Side-chain replacements in a minibinder against a DUF255 protein

The starting design is a 71-residue minibinder that rests two helices and their connecting loop against a DUF255 domain-containing protein from Campylobacterota. Every structure and binding outcome here comes from computation, and none from experiment.

Target sequence: MKGRAMRNMMKLWAVVLLFGTVLFGAELHWEEDTATAFAKAKAENKNVMLMVEASRCRWCEKMKEETLSNEEVQKRLQNYILVKVLRSDKEEMKVLPESYYPAPSTFFMTPDGEIIERAIGFFEAEDFITYINDVEAN

Starting binder sequence: QRNRRRREIYEGFVELVNDHESLEEILGEIKFVYKAYLEVKDEDKELAENLIKQIKQLFEKYEKKYKEENQ

Predicted structure:
Amino acid sequence: MKGRAMRNMMKLWAVVLLFGTVLFGAELHWEEDTATAFAKAKAENKNVMLMVEASRCRWCEKMKEETLSNEEVQKRLQNYILVKVLRSDKEEMKVLPESYYPAPSTFFMTPDGEIIERAIGFFEAEDFITYINDVEAN
Amino acid sequence: QRNRRRREIYEGFVELVNDHESLEEILGEIKFVYKAYLEVKDEDKELAENLIKQIKQLFEKYEKKYKEENQ
Repeated sequence: MKGRAMRNMMKLWAVVLLFGTVLFGAELHWEEDTATAFAKAKAENKNVMLMVEASRCRWCEKMKEETLSNEEVQKRLQNYILVKVLRSDKEEMKVLPESYYPAPSTFFMTPDGEIIERAIGFFEAEDFITYINDVEAN
Repeated sequence: QRNRRRREIYEGFVELVNDHESLEEILGEIKFVYKAYLEVKDEDKELAENLIKQIKQLFEKYEKKYKEENQ
């Protein structure tokens, strides 16, 4: 009993570290706007993932709930600076070559704003990961 | 590397839910779908036909919304 109680404190610390690491590694952080995102991308030498959304977008909600909640997607997206743009925000949309895209649309971009890959529309996690793989194959 | 399958990308347009809040957004989608049609018309006739049907539906939606806003 006594030796088990002492080892339980050590095991509790180990469990907390593992559990805490998993939680932090899966969390997605979205930048406030495109200017902040690209400045941070340059400073950290990371690519940007920019998602075009609309205010009333069934497929955007489905992508958030089913694709962006996927553990492997979240893990892979830790390597990117993330930002969302409302399609109705004409100033923010200027970072893209067109003034309109269906929602959702996802763009993987260099820190200088060059498009590496684009995924137009809704994709399940397995298909979305193939776009991430294509970005990283370059 | 570029997107491996342009056909797969444009198939998604047929399934997109209408979420247009303005005439400008409807026009934007019409222009976008027409560009997609031009890219696939010689490669995938079934997809091209579906994109044309979508353009026709978008013009009808535009006309209806225009009438509501200006009549």

On the binder's first helix, I9, F13 and L16 cover a patch formed by target W59, P102, I120 and G121. On the second, E29 lies against target Y100, and F32 against target Y101, P102 and I120. Binder E21, E24, E25 and K35 form salt bridges with target R56, K90, R87 and E98, respectively. Each mutant is made from the running best, initially this design, and compared with it.

1. What does F32A do in the second helix? It is predicted to weaken binding and is not kept. The phenylalanine ring rests on target Y101, P102 and I120, whereas the alanine mutant cannot be placed reliably. A methyl group is probably too small to cover this hydrophobic surface.

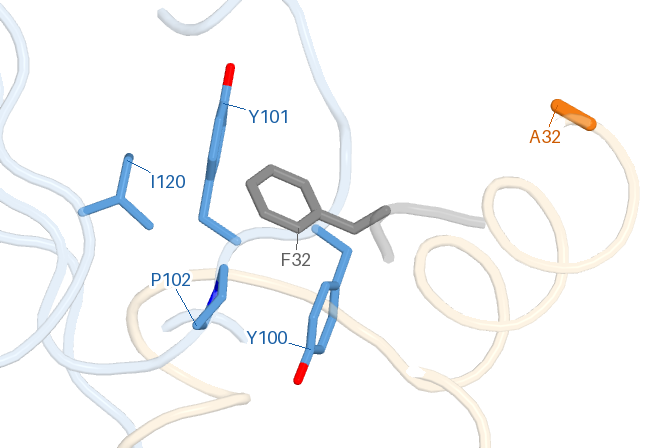
F32A overlaid on the earlier pose by target Y100, Y101, P102 and I120, with the old side chain gray, the new one orange and target residues blue. Each close-up shows one of several predicted models, with close polar atoms joined by dashes; only those that persist from model to model count as bonds in the text.

2. How does Y10R fare in the first helix? Predicted binding is about the same, so the start remains the running best. The tyrosine only grazes target R118, and arginine finds no lasting partner. The binder shifts: its E21 gains a hydrogen bond to target S55, while its I9 and F13 leave target I120 and P102, respectively.

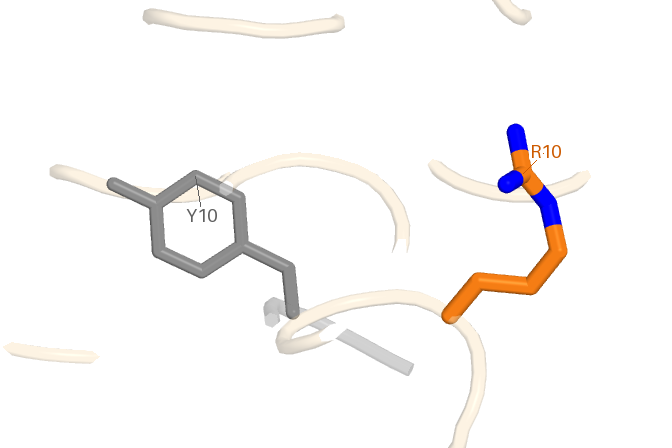
Y10R, with the old binder overlaid on the new pose.

3. What follows from reversing a loop charge with E21R? The replacement is predicted to impair binding and is dropped. Glutamate pairs with target R56, but with arginine the binder has no dependable placement. Repulsion from this arginine-rich part of the target is a plausible cause.

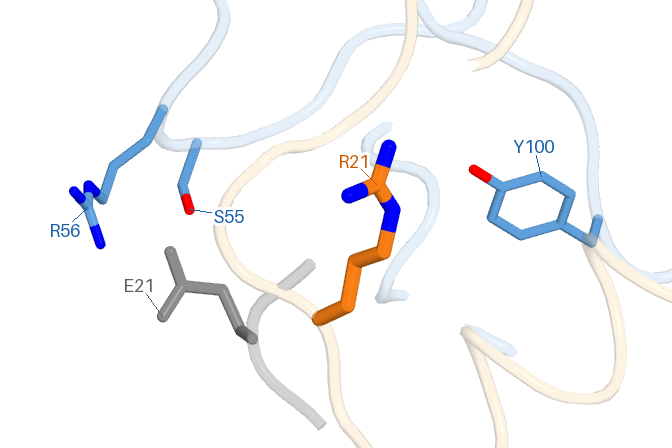
E21R overlaid on the earlier pose, with target S55, R56 and Y100.

4. And D19V, in the same loop? The modelled interface deteriorates, so D19 stays. Aspartate only brushes target R56 and C57, yet the valine mutant's position on the target is uncertain. Such faint contacts do not explain the result, though aspartate may support the loop's shape.

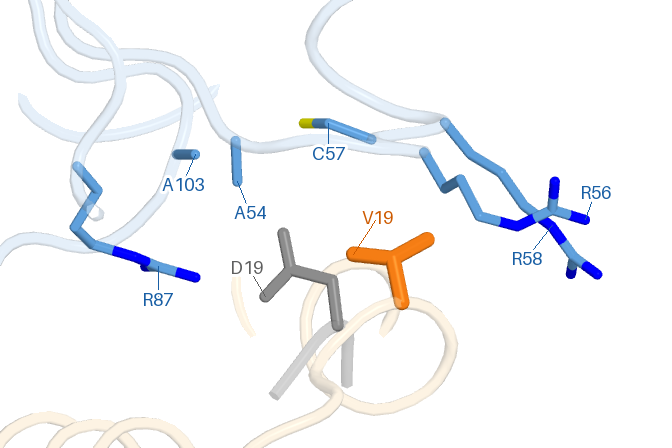
D19V among target A54, R56, C57, R58, R87 and A103.

5. Does N3W, near the start of the first helix, matter? Predicted binding hardly changes, and the mutant is set aside. Binder E21 gains a hydrogen bond to target S55, but neither asparagine nor tryptophan holds a contact, so the large ring apparently has nothing to cover.

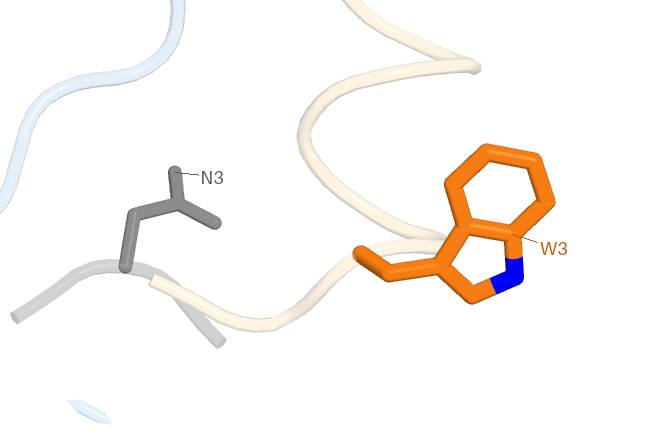
N3W, with the old binder overlaid on the new pose.

6. What about E29W in the second helix? The modelled interface is about as good as before, and the running best stands. Like glutamate, tryptophan touches and hydrogen-bonds to target Y100, and it also reaches P102. The binder shifts, adding salt bridges from its E21 and E39 to target R87 and R118, but the extra contacts bring no clear benefit.

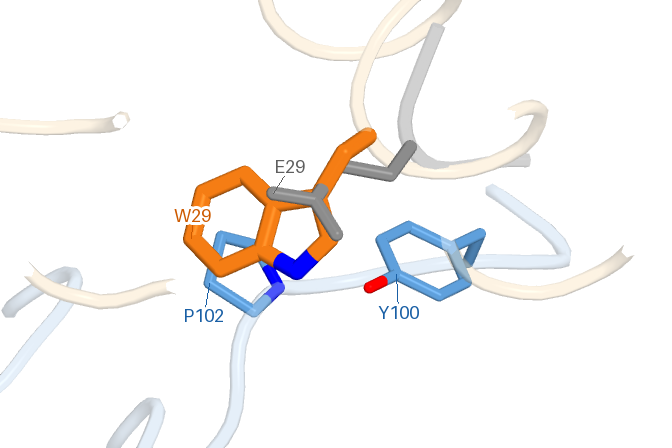
E29W beside target Y100 and P102.

7. What happens with I9Q in the first helix? It is predicted to strengthen binding, and this mutant becomes the running best. Isoleucine lies against target I120. Glutamine keeps that contact, extends to F123 and hydrogen-bonds to Y131. A longer side chain with a polar tip seems to suit a site that mixes nonpolar surface with hydrogen-bonding groups.

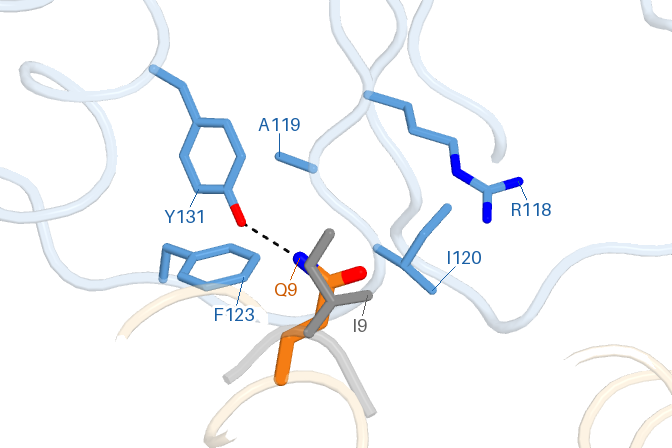
I9Q with target R118, A119, I120, F123 and Y131.

8. One turn along, how does F13L compare? The modelled interface improves, and L13 is carried forward with Q9. In the running best, phenylalanine meets target I120, whereas leucine meets P102. Binder Q9 also gains a hydrogen bond to the backbone of target I120, suggesting that the smaller side chain lets the helix settle better.

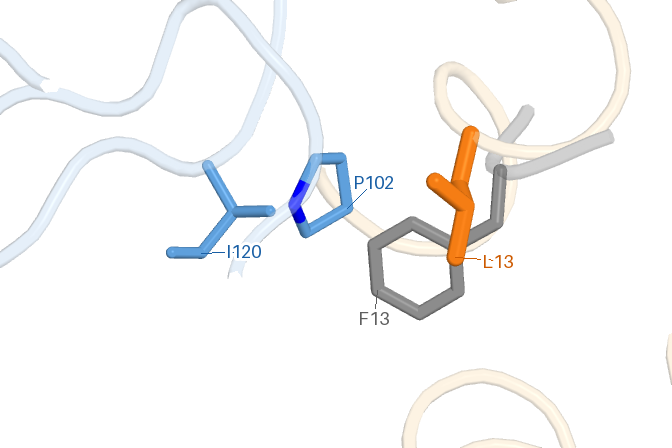
F13L next to target P102 and I120.

9. What is the effect of E8V in the first helix? It is predicted to weaken binding, so E8 remains. Glutamate sits near the like charge of target D127, while valine just skims F123. Binder R4 gains a salt bridge to target D127, but Q9 loses its bond to the target's I120 backbone and F32 leaves target Y101. Those losses may outweigh the relief of repulsion.

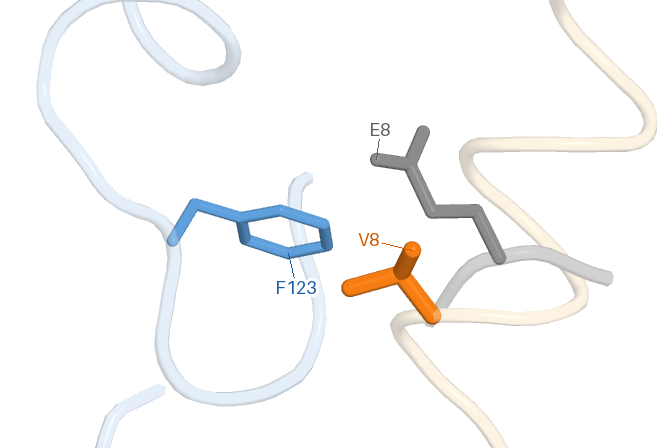
E8V near target F123, with the old binder overlaid on the new pose.

10. Back in the second helix, what does E29M do? It is predicted to improve binding greatly and joins the running best. Methionine gives up glutamate's hydrogen bond to target Y100 and nestles against Y100 and P102. Target Y100 also gains contact with binder F32 and loses it with binder E25. Tryptophan reaches P102 too, in an earlier background and without benefit, so methionine's slim, flexible shape may be what counts.

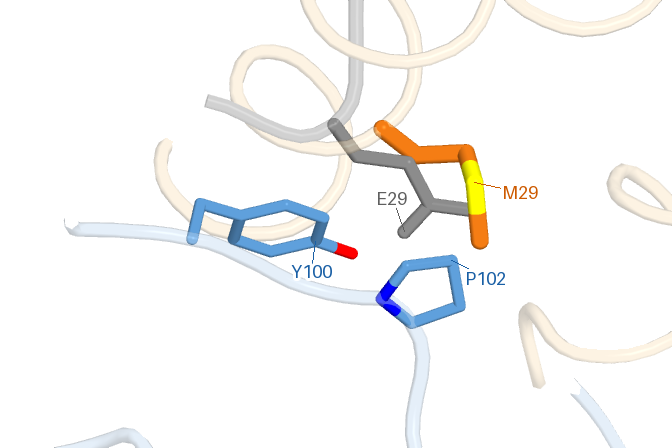
E29M beside target Y100 and P102.

11. How does the interface respond to F32V? The modelled interface deteriorates sharply, and F32 is retained. Phenylalanine now spans target Y100, Y101, P102 and I120, but valine reaches only Y100 and P102. Binder E8 and Q9 lose contacts too, and new salt bridges from binder R2 and R4 do not compensate. As with alanine, the side chain appears too short.

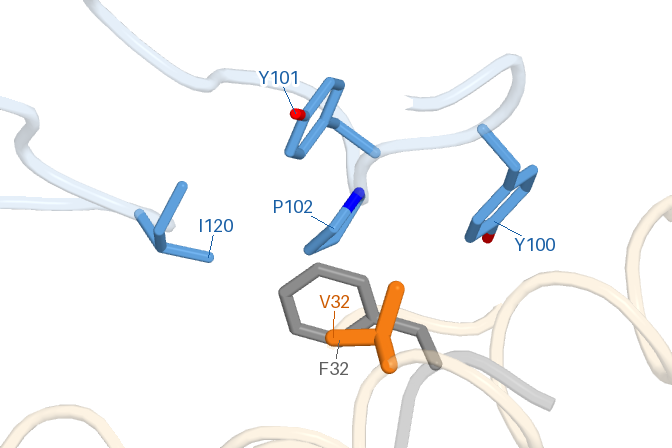
F32V with target Y100, Y101, P102 and I120.

12. What comes of E39Q, farther along the second helix? Predicted binding is essentially unchanged, and the replacement is not adopted. Both side chains make only glancing contact with target R118, so the charge here seems to matter little.

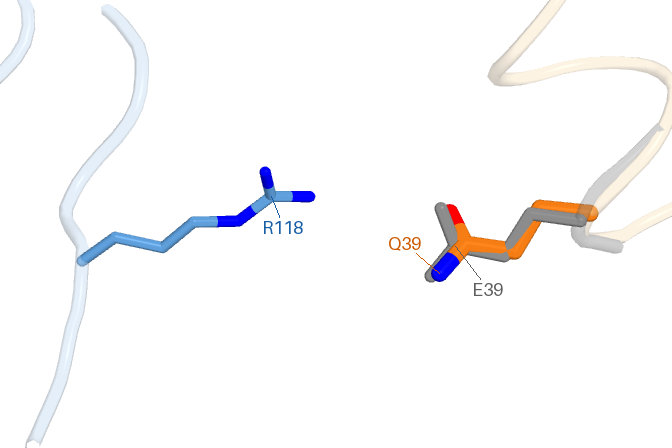
E39Q near target R118.

13. What do N18Y and E21D do together in the loop? The pair is predicted to strengthen binding, and both enter the running best. Asparagine hardly reaches target R56 and R58, whereas tyrosine lies along C57, R58 and W59 and hydrogen-bonds to the backbone of the last two. Binder E21 by now only grazes target R87, and aspartate has no stable contact. The contacts point toward the tyrosine, but neither replacement is tested alone.

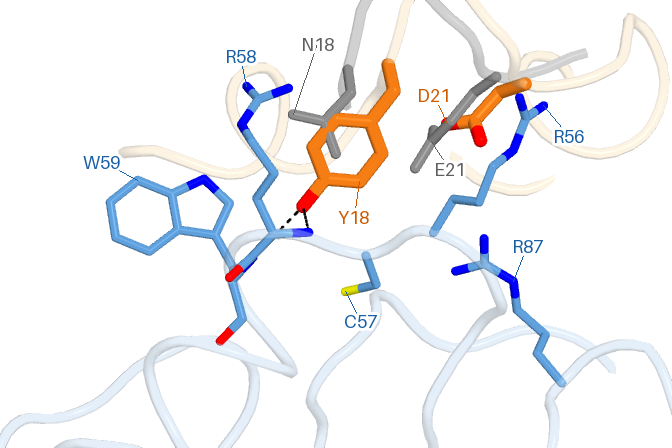
N18Y and E21D with target R56, C57, R58, W59 and R87.

14. How do R5S and G28Y, one in each helix, fare? Together they are predicted to impair binding, and neither is kept. Arginine hydrogen-bonds to target T130, leans on T130 and Y131, and pairs with D134, while serine merely brushes E117 and Y131. Tyrosine rests on target Y100, which glycine scarcely meets. Losing the arginine's network may be the main cost, although the two effects cannot be separated.

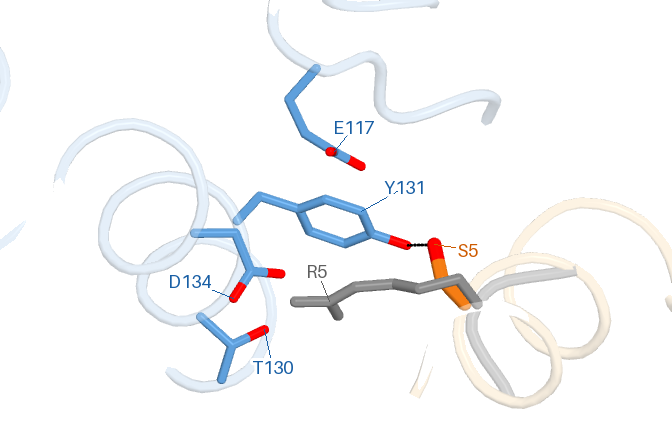
R5S with target E117, T130, Y131 and D134.

15. What if H20R in the loop is combined with F32Y? Binding is predicted to weaken greatly, and the running best is unchanged. Histidine lies against target R56 and bonds to its backbone, and phenylalanine covers target Y100, Y101, P102 and I120. The mutant has no trustworthy pose. An added hydroxyl may fit that patch poorly, or the arginine may repel R56; either or both could be responsible.

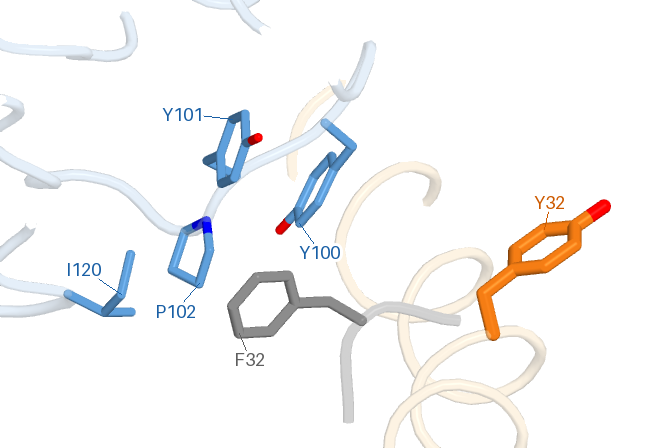
F32Y overlaid on the earlier pose, with target Y100, Y101, P102 and I120.

16. What does E25W do in the second helix? The modelled interface deteriorates, so E25 stays. Tryptophan trades the salt bridge with target R87 for surface contact with R87, S88 and Y100. Binder Y18 also loses its hydrogen bonds to the backbone of target R58 and W59, though the loop forms others. Both the lost charge pair and the rearrangement may contribute.

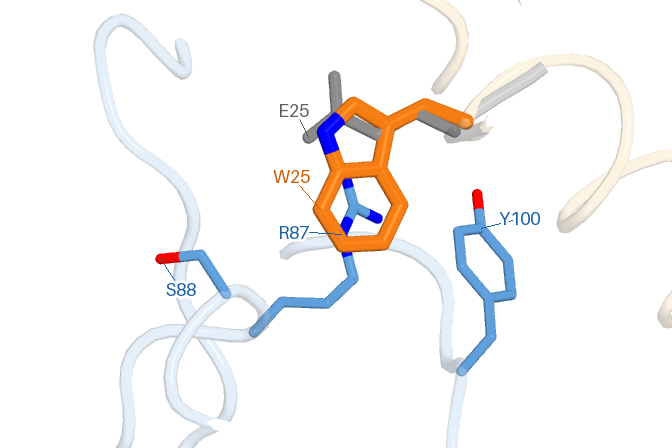
E25W beside target R87, S88 and Y100.

The best design overall is mutant 13, which carries I9Q, F13L, N18Y, E21D and E29M. It is predicted to bind far better than the start, and its interface is modelled with confidence.

Final binder sequence: QRNRRRREQYEGLVELVYDHDSLEEILGMIKFVYKAYLEVKDEDKELAENLIKQIKQLFEKYEKKYKEENQ

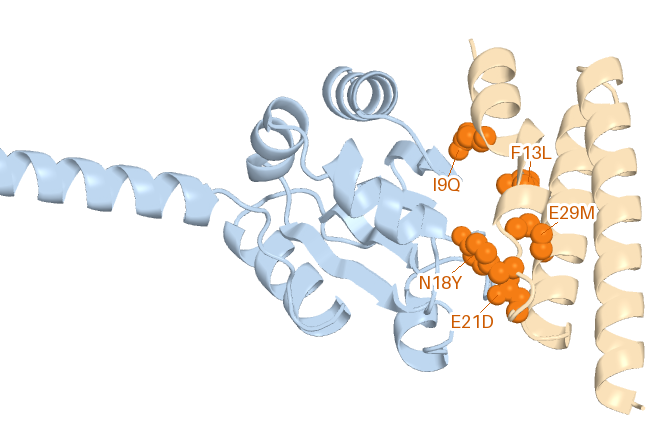
The final complex, with the target pale blue, the binder pale orange and the side chains that differ from the start as orange spheres.

What does this target want from a binder? The predictions favor well-fitted nonpolar side chains over target Y100, Y101, P102 and I120: phenylalanine at binder position 32, methionine at 29 and leucine at 13. Beside them, they favor glutamine at 9, which bonds to the target's I120 backbone. Around target R56 to W59, the preferred design uses L16, H20 and Y18, the last introduced together with D21. Binder R5, E25 and K35 supply opposite charges for target D134, R87 and E98.

The predictions disfavor small side chains at binder position 32, arginine at 21, valine at 8 or 19, and tryptophan at 25, as well as the pairs R5S with G28Y and H20R with F32Y. The replacements tried at 3, 10 and 39 make little predicted difference.